A minibinder against a SPOR domain-containing protein

An arginine projected from a strand of the target, a SPOR domain-containing protein, and offered a positive charge within a site rich in acidic side chains. The surrounding strands presented tyrosine, histidine and leucine, and a short helical turn added a proline. The binder was a 94-residue minibinder that met this surface mainly through its second helix.

Target sequence: MAETPDPDMIEQSDNYYHVRYNDPDQFDTIRTPDWAANAAESVSEGSEVRTGQTAGSDDWLVESVLIPTEGMDEDSAKEQAQQIVEKLES

Starting binder sequence: SLLALPREEFVREIEAVLLESAREEGVTITEKRLDLFRFDMALVYRILQRAVARGESPAELRDKSRELVVEAVKQSVPEDQRGLVDIFRRKFLQ

A model of the two together, with the target as the first chain:
């Protein structure tokens, strides 16, 4: 039931839907490891992922998924972001 | 200092250094890359403002700013344009 969390916020820039899953204020660093970038590209061409790490933790959490706006509406972007997160957390 | 600026001005100041570095290297940065860069700088700004709120020293804030900003630029630049990162680093750290 709660395997894939609902996004915290969805915003749109000129080029991307920004689907946020975790508040960046909890993180000391933000990165995109290769494994996360590969997962995003496999689901949605041109998408990006940002992961963060909290102070004192070795665990990485998904901060956000960025889905290109070209040919995409918000509902579809949310669905693709959810597929990416499912792949990252599987 | 950069950390005293509002978020939008912080991002704009660092973007200016990036664009100047790209001009020097002869590289064109696409609008999609700039969009990602601005998003990444906004994230860095939030991390740095938390450090300010914690009362980290000016030396710690300077070191943290340098590390986070340069790392974010590295993520925004294609691998075949990594010379741009070297130029950016030199300009930003001066």
């Amino acid at each position: 039931m709660a395997e894939t969390p609902d996004p915290d916020m969805i915003e749109q820039s000129d080029n991307y839907y920004h689907v946020r899953y975790n508040d960046p204020d909890q993180f000391d660093t933000i990165r995109t490891p290769d494994w996360a970038a590969n997962a995003a590209e496999s689901v949605s061409e041109g998408s990006e992922v940002r992961t963060g790490q909290t102070a004192g933790s070795d665990d990485w959490l998904v901060e956000s998924v960025l889905i290109p706006t070209e040919g995409m509406d918000e509902d579809s972007a949310k669905e693709q972001a959810q597929q990416i997160v499912e792949k990252l957390e599987s | 200092s950069l950390l005293a600026l509002p978020r939008e001005e912080f991002v704009r100041e660092i973007e200016a250094v990036l664009l100047e570095s790209a001009r020097e290297e002869g590289v064109t940065i696409t609008e999609k890359r700039l969009d990602l860069f601005r998003f990444d700088m906004a994230l860095v700004y939030r991390i740095l403002q938390r450090a300010v709120a914690r009362g980290e020293s000016p030396a710690e804030l300077r070191d943290k700013s340098r590390e986070l900003v340069v790392e974010a630029v590295k993520q925004s630049v294609p691998e075949d344009q990594r010379g741009l990162v070297d130029i950016f680093r030199r300009k930003f750290l001066q």

That arginine, Arg50 of the target, formed a salt bridge with Asp40 of the binder. Each new design was made by editing the best one so far, called the working design. All structures were generated by a model, and all effects on binding were predicted from them rather than measured.

Design 1. On this prediction, changing binder Arg46 to Met in helix 2 made binding stronger. The arginine had formed salt bridges with target Asp23 and Asp25, but had also lain close to the positive target Arg20. Methionine kept the packing against target Pro24 without a charge, so relief from repulsion may have outweighed the lost bridges. This became the working design.

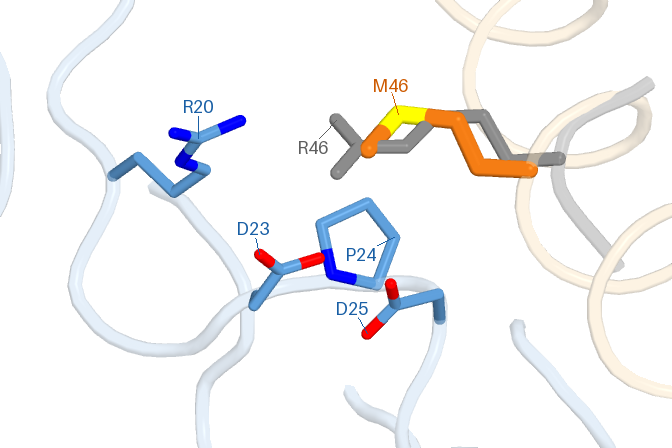
Binder Arg46 to Met, with the old side chain in gray, the new one in orange, and target Arg20, Asp23, Pro24 and Asp25 in blue. Only one of the repeated predictions is pictured each time, with dashes for its possible hydrogen bonds; the text counts only contacts that most of the models share.

Design 2. Arg50 to Lys in the binder's second helix produced predicted binding equivalent to that of the working design. Lysine still lay against target Asp25 but gave up the hydrogen bond to its backbone, which suggested that the bond mattered little. Elsewhere, binder Glu31 came near the like-charged target Asp14. The edit was not kept.

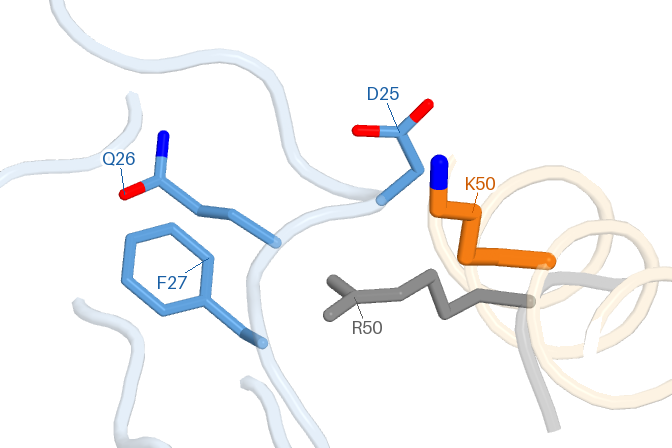
Binder Arg50 to Lys beside target Asp25, Gln26 and Phe27.

Design 3. The binder carrying Lys32 to Gln, Phe39 to Leu and Lys64 to Glu was predicted to bind the target worse. In helix 2, Gln32 added a hydrogen bond to target Tyr16, while Leu39 only grazed target His18 and Leu66, where the phenyl ring had packed. In helix 3, Glu64 lost the lysine's salt bridge to target Asp28. Either loss could have contributed, and the set was discarded.

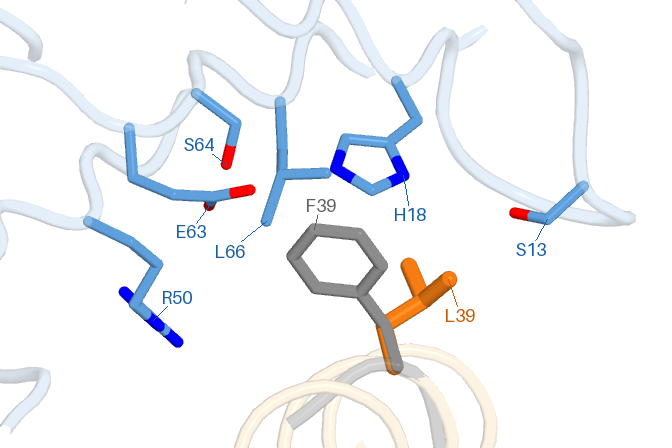
Binder Phe39 to Leu near target Ser13, His18 and Leu66.

Design 4. With binder Leu43 changed to Tyr, computed binding fell far below that of the working design. From the middle of helix 2, leucine had rested against target Pro24, Arg50 and Glu63. The variant could not be placed reliably, perhaps because the aromatic ring needed more room than these neighbours allowed. Leucine stayed.

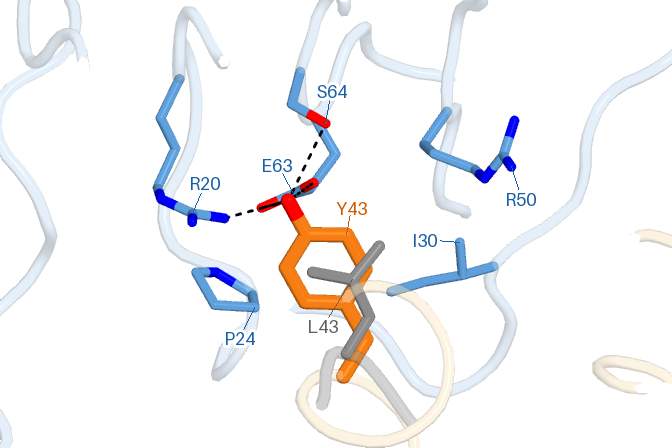
Binder Leu43 to Tyr among target Pro24, Ile30, Arg50 and Glu63.

Design 5. With binder Arg54 changed to Gln, predicted recognition of the target was intact. This helix 2 residue lost its salt bridge to target Asp28 and found no lasting replacement. The bridge apparently added little, as is common when water competes for charged groups. The working design was unchanged.

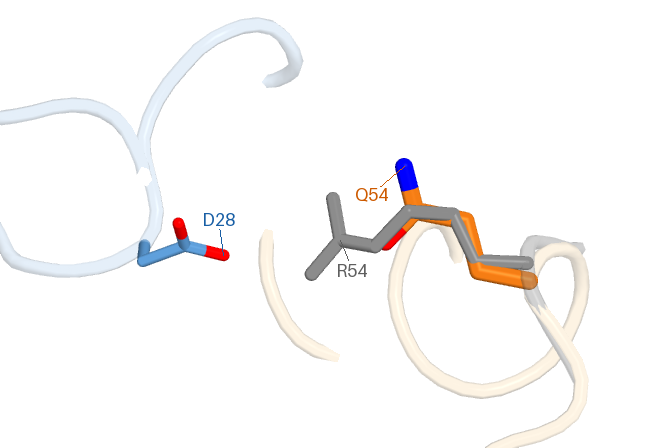
Binder Arg54 to Gln with target Asp28.

Design 6. Leu36 to Asn yielded a binder expected to grip the target far less firmly. Leucine, in helix 2, had packed against the target strand residues Tyr16 and Glu48, and no dependable pose emerged with asparagine. A small polar amide was probably a poor substitute for a hydrocarbon surface beside the tyrosine ring. The edit was rejected.

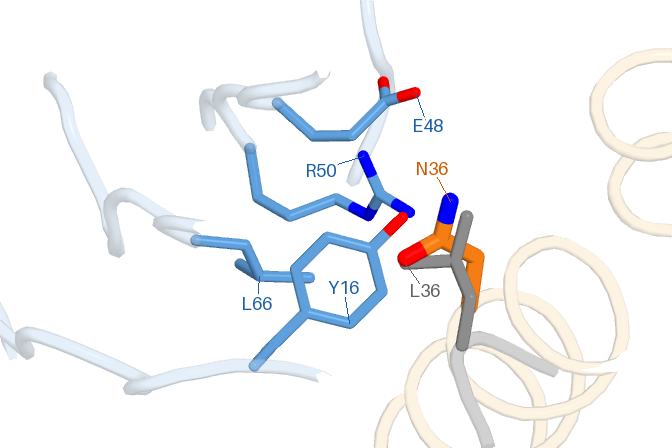
Binder Leu36 to Asn near target Tyr16, Glu48 and Leu66.

Design 7. On this prediction, changing binder Arg50 to Tyr made binding much weaker. Arginine had lain against target Asp25 and hydrogen-bonded to its backbone, whereas the variant's placement was uncertain. Since lysine had been tolerated, this acidic edge seemed to suit a flexible positive chain better than a rigid ring. The edit was dropped.

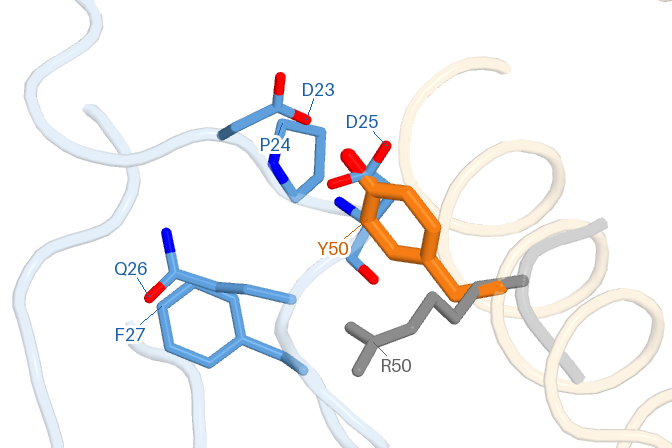
Binder Arg50 to Tyr, laid onto the earlier design's pose, near target Pro24, Asp25 and Phe27.

Design 8. Lys32 to Gln alone in the binder produced modelled binding equivalent to the working design's. Glutamine kept the packing against target Asn15 and Tyr16 and added a hydrogen bond to the latter, to no evident benefit. The edit was not kept, but it pointed to the other edits as the likely source of the loss in design 3.

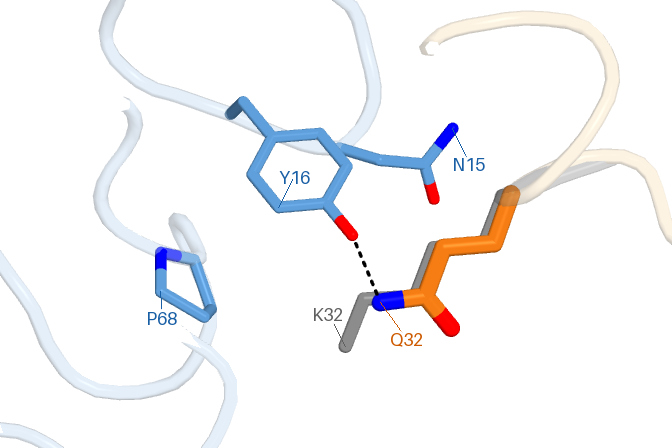
Binder Lys32 to Gln beside target Asn15, Tyr16 and Pro68.

Design 9. The binder carrying Leu36 to Phe was predicted to bind far worse. Leucine's fit against target Tyr16 and Glu48 gave way to a complex that could not be modelled with confidence. Phenylalanine is also hydrophobic, so size and shape presumably mattered here as well as nonpolar character. Leucine was retained.

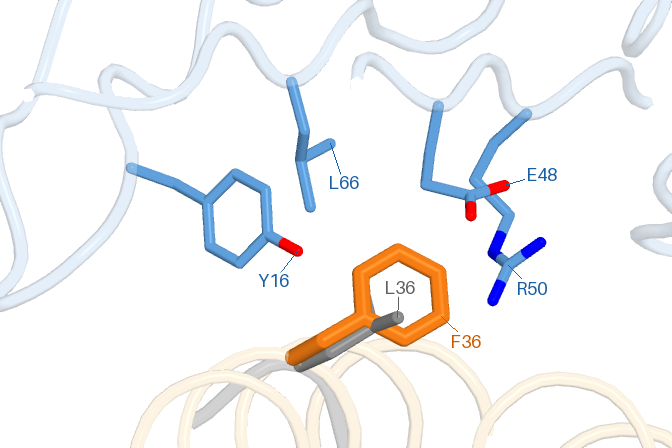
Binder Leu36 to Phe with target Tyr16, Glu48, Arg50 and Leu66.

Design 10. With binder Phe39 changed to Gln, computed binding greatly underperformed that of the working design. The ring had covered target His18 and Leu66, and without it no trustworthy arrangement was found. A flexible amide probably could not replace a broad nonpolar face on these strands. The edit was set aside.

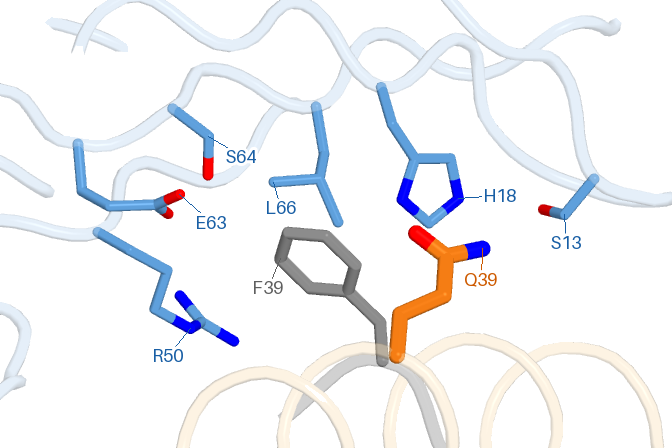
Binder Phe39 to Gln, overlaid on the earlier design's pose, near target Ser13, His18 and Leu66.

Design 11. With binder Leu36 changed to Tyr, predicted recognition of the target was far poorer. Again no reliable pose replaced the one in which leucine met target Tyr16 and Glu48. Together with the phenylalanine result, this suggested a space ill suited to aromatic rings, with or without a hydroxyl. The working design stood.

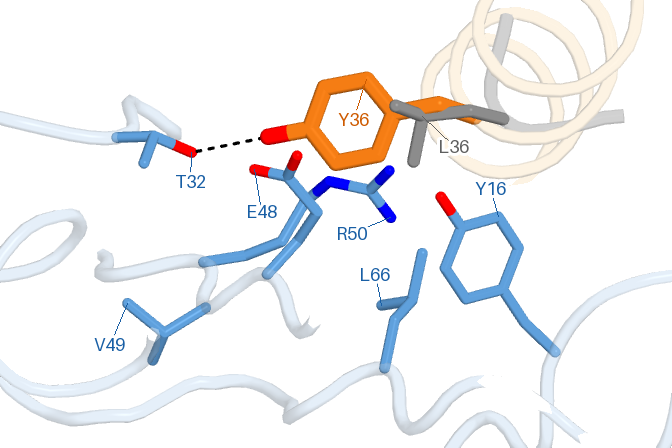
Binder Leu36 to Tyr among target Tyr16, Glu48, Arg50 and Leu66.

Design 12. Gln75 to Glu, in helix 3, yielded a binder expected to grip about as firmly as the working design. Glutamine had only brushed target Ile30, Arg31 and Thr32, while glutamate packed against Arg31 and hydrogen-bonded to the Thr32 backbone. Binder Glu31 also approached target Asp14, a repulsion that may have offset the gain. The edit was not adopted.

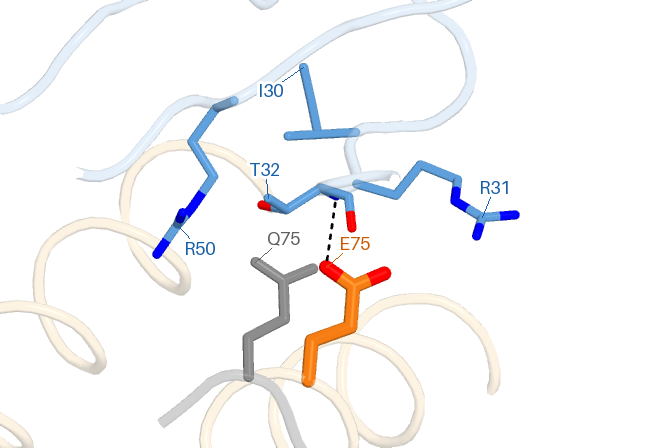
Binder Gln75 to Glu beside target Ile30, Arg31 and Thr32.

Design 13. On this prediction, the binder edits Lys32 to Arg, Leu43 to Thr and Met46 to Arg together left binding about the same. Arg32 added contact with target Pro68. Thr43 kept target Pro24 and exchanged target Arg50 and Glu63 for Ile30, while binder Phe39 reached target Ser13. Arg46 regained its salt bridges and its closeness to target Arg20. Because this reversed a favorable edit, one of the others may have compensated. None was carried forward.

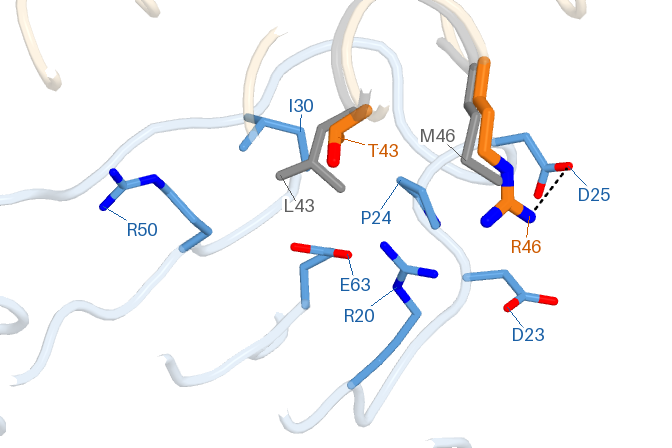
Binder Met46 to Arg and Leu43 to Thr near target Arg20, Asp23, Pro24, Asp25 and Ile30.

Design 14. Ala4 to Gly in the binder produced equivalent predicted binding. The position lay in a loop near the amino terminus, where neither residue made lasting contact with the target. Alanine stayed.

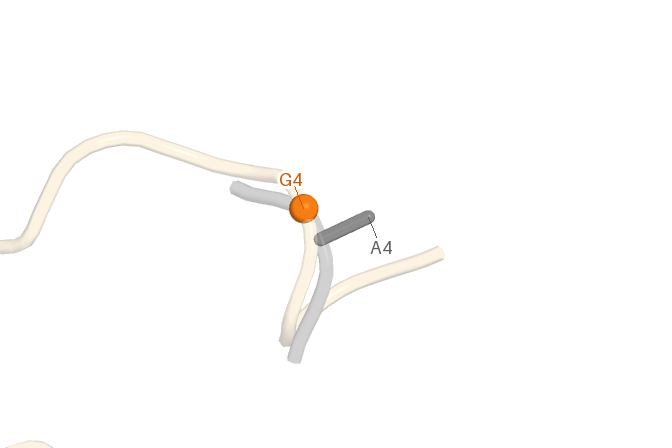
Binder Ala4 to Gly, with no target residue close enough to be drawn.

Design 15. The binder carrying Leu43 to Ala was predicted to bind the target far better. Alanine kept the contact with target Pro24 but no longer reached target Arg50 or Glu63. Along helix 2, binder Asp35, Leu36 and Phe39 gained packing against target Ser13, Leu66 and Glu11, respectively, while binder Ile47 and Arg54 lost their contacts with target Asp28. The smaller side chain probably let the helix settle more closely onto the strands, a reading consistent with the large loss for tyrosine and the possible compensation by threonine. This became the working design.

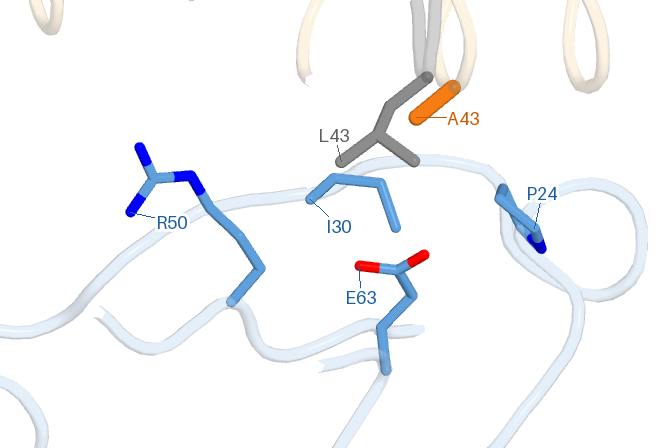
Binder Leu43 to Ala among target Pro24, Ile30, Arg50 and Glu63.

Design 16. With binder Lys32 changed to Arg, computed binding paralleled that of the new working design. Arginine stayed against target Asn15 and traded target Tyr16 for Pro68. As with glutamine, the exact contacts here seemed to matter little, and the edit was not kept.

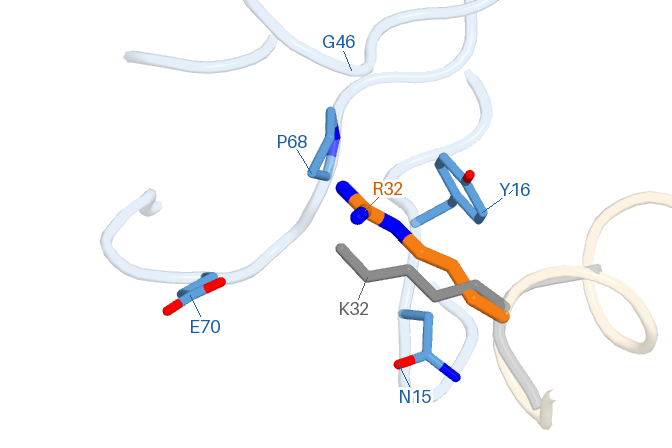
Binder Lys32 to Arg near target Asn15, Tyr16 and Pro68.

Design 17. With the binder edits Arg33 to Gln, Asp35 to Ala and Gln75 to Asp, predicted recognition was far poorer. Position 33 had no persistent target contact before or after, and position 75 lost only glancing ones. Ala35, in helix 2, still touched target Asn15 and Tyr16 but lacked the aspartate's hydrogen bonds to target Ser13 and Asn15. Binder Lys32, Phe39 and Met46 also lost packing against target Tyr16, Glu11 and Asp23, respectively. The missing hydrogen bonds were a plausible cause, although no design isolated them. The set was rejected.

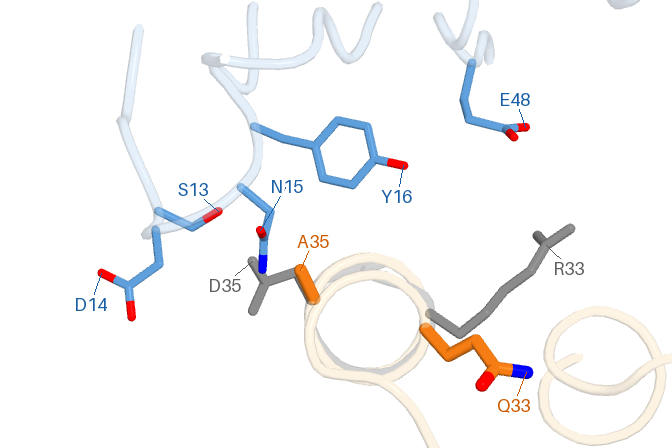
Binder Asp35 to Ala and Arg33 to Gln with target Ser13, Asp14, Asn15 and Tyr16.

Design 18. Phe39 to Lys yielded a binder expected to grip far less firmly. The ring had packed against target Glu11, Ser13, His18 and Leu66, and the variant had no well-defined placement. Even with a glutamate nearby, a slender charged chain seemed unable to stand in for the aromatic surface. Phenylalanine remained.

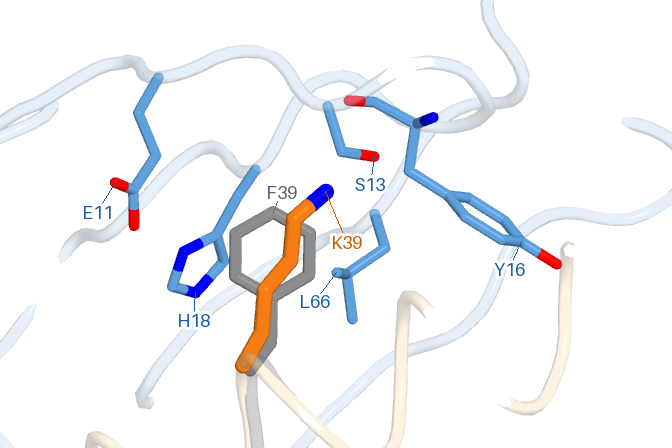
Binder Phe39 to Lys, placed on the earlier design's pose, near target Glu11, Ser13, His18 and Leu66.

Design 19. On this prediction, the binder edits Lys32 to Gly, Arg50 to Lys and Leu68 to Lys made binding stronger. Gly32 kept only faint contact with target Asn15 and Tyr16, and Lys50 rested on target Asp25 without the backbone hydrogen bond. In helix 3, where leucine had scarcely reached target Asp28, Lys68 formed a salt bridge with it and a hydrogen bond to its backbone. Binder Gln75 gained packing against target Arg31, while binder Asp35 lost it against target Tyr16. The new charge pair may have helped, but the gain could be assigned only to the set. All three edits were kept.

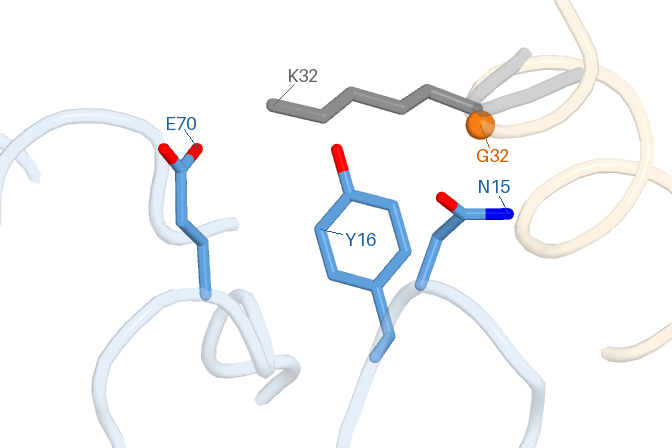
Binder Lys32 to Gly near target Asn15, Tyr16 and Glu70.

Design 19 was the best overall, with predicted binding far stronger than at the start. It carried Lys32 to Gly, Leu43 to Ala, Arg46 to Met, Arg50 to Lys and Leu68 to Lys, and its interface was modelled with confidence.

Final binder sequence: SLLALPREEFVREIEAVLLESAREEGVTITEGRLDLFRFDMAAVYMILQKAVARGESPAELRDKSREKVVEAVKQSVPEDQRGLVDIFRRKFLQ

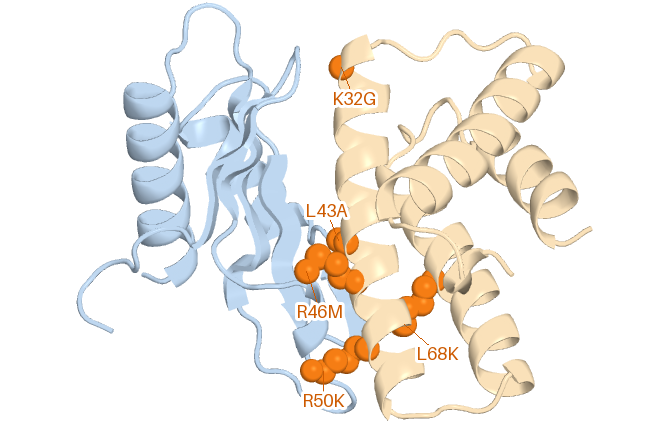
The whole final complex, with the target in pale blue, the binder in pale orange, and side chains that differ from the start as orange spheres.

The predictions favored a binder whose second helix set Leu36 against target Tyr16, Glu48 and Leu66, and Phe39 across target His18 and its neighbours. Beside target Pro24, they favored a small side chain at binder position 43 and uncharged methionine over arginine at 46. Polar contacts surrounded this core, though none was tested alone: binder Asp35 with target Ser13 and Asn15, binder Asp40 with target Arg50, and binder Lys68 with target Asp28. Binder position 50 accepted arginine or lysine beside target Asp25, and positions 32, 54 and 75 tolerated the single edits tried. The predictions argued against aromatic rings at binder positions 36, 43 and 50, against polar or charged replacements for Leu36 and Phe39, and, less certainly, against removing the hydrogen bonds of Asp35.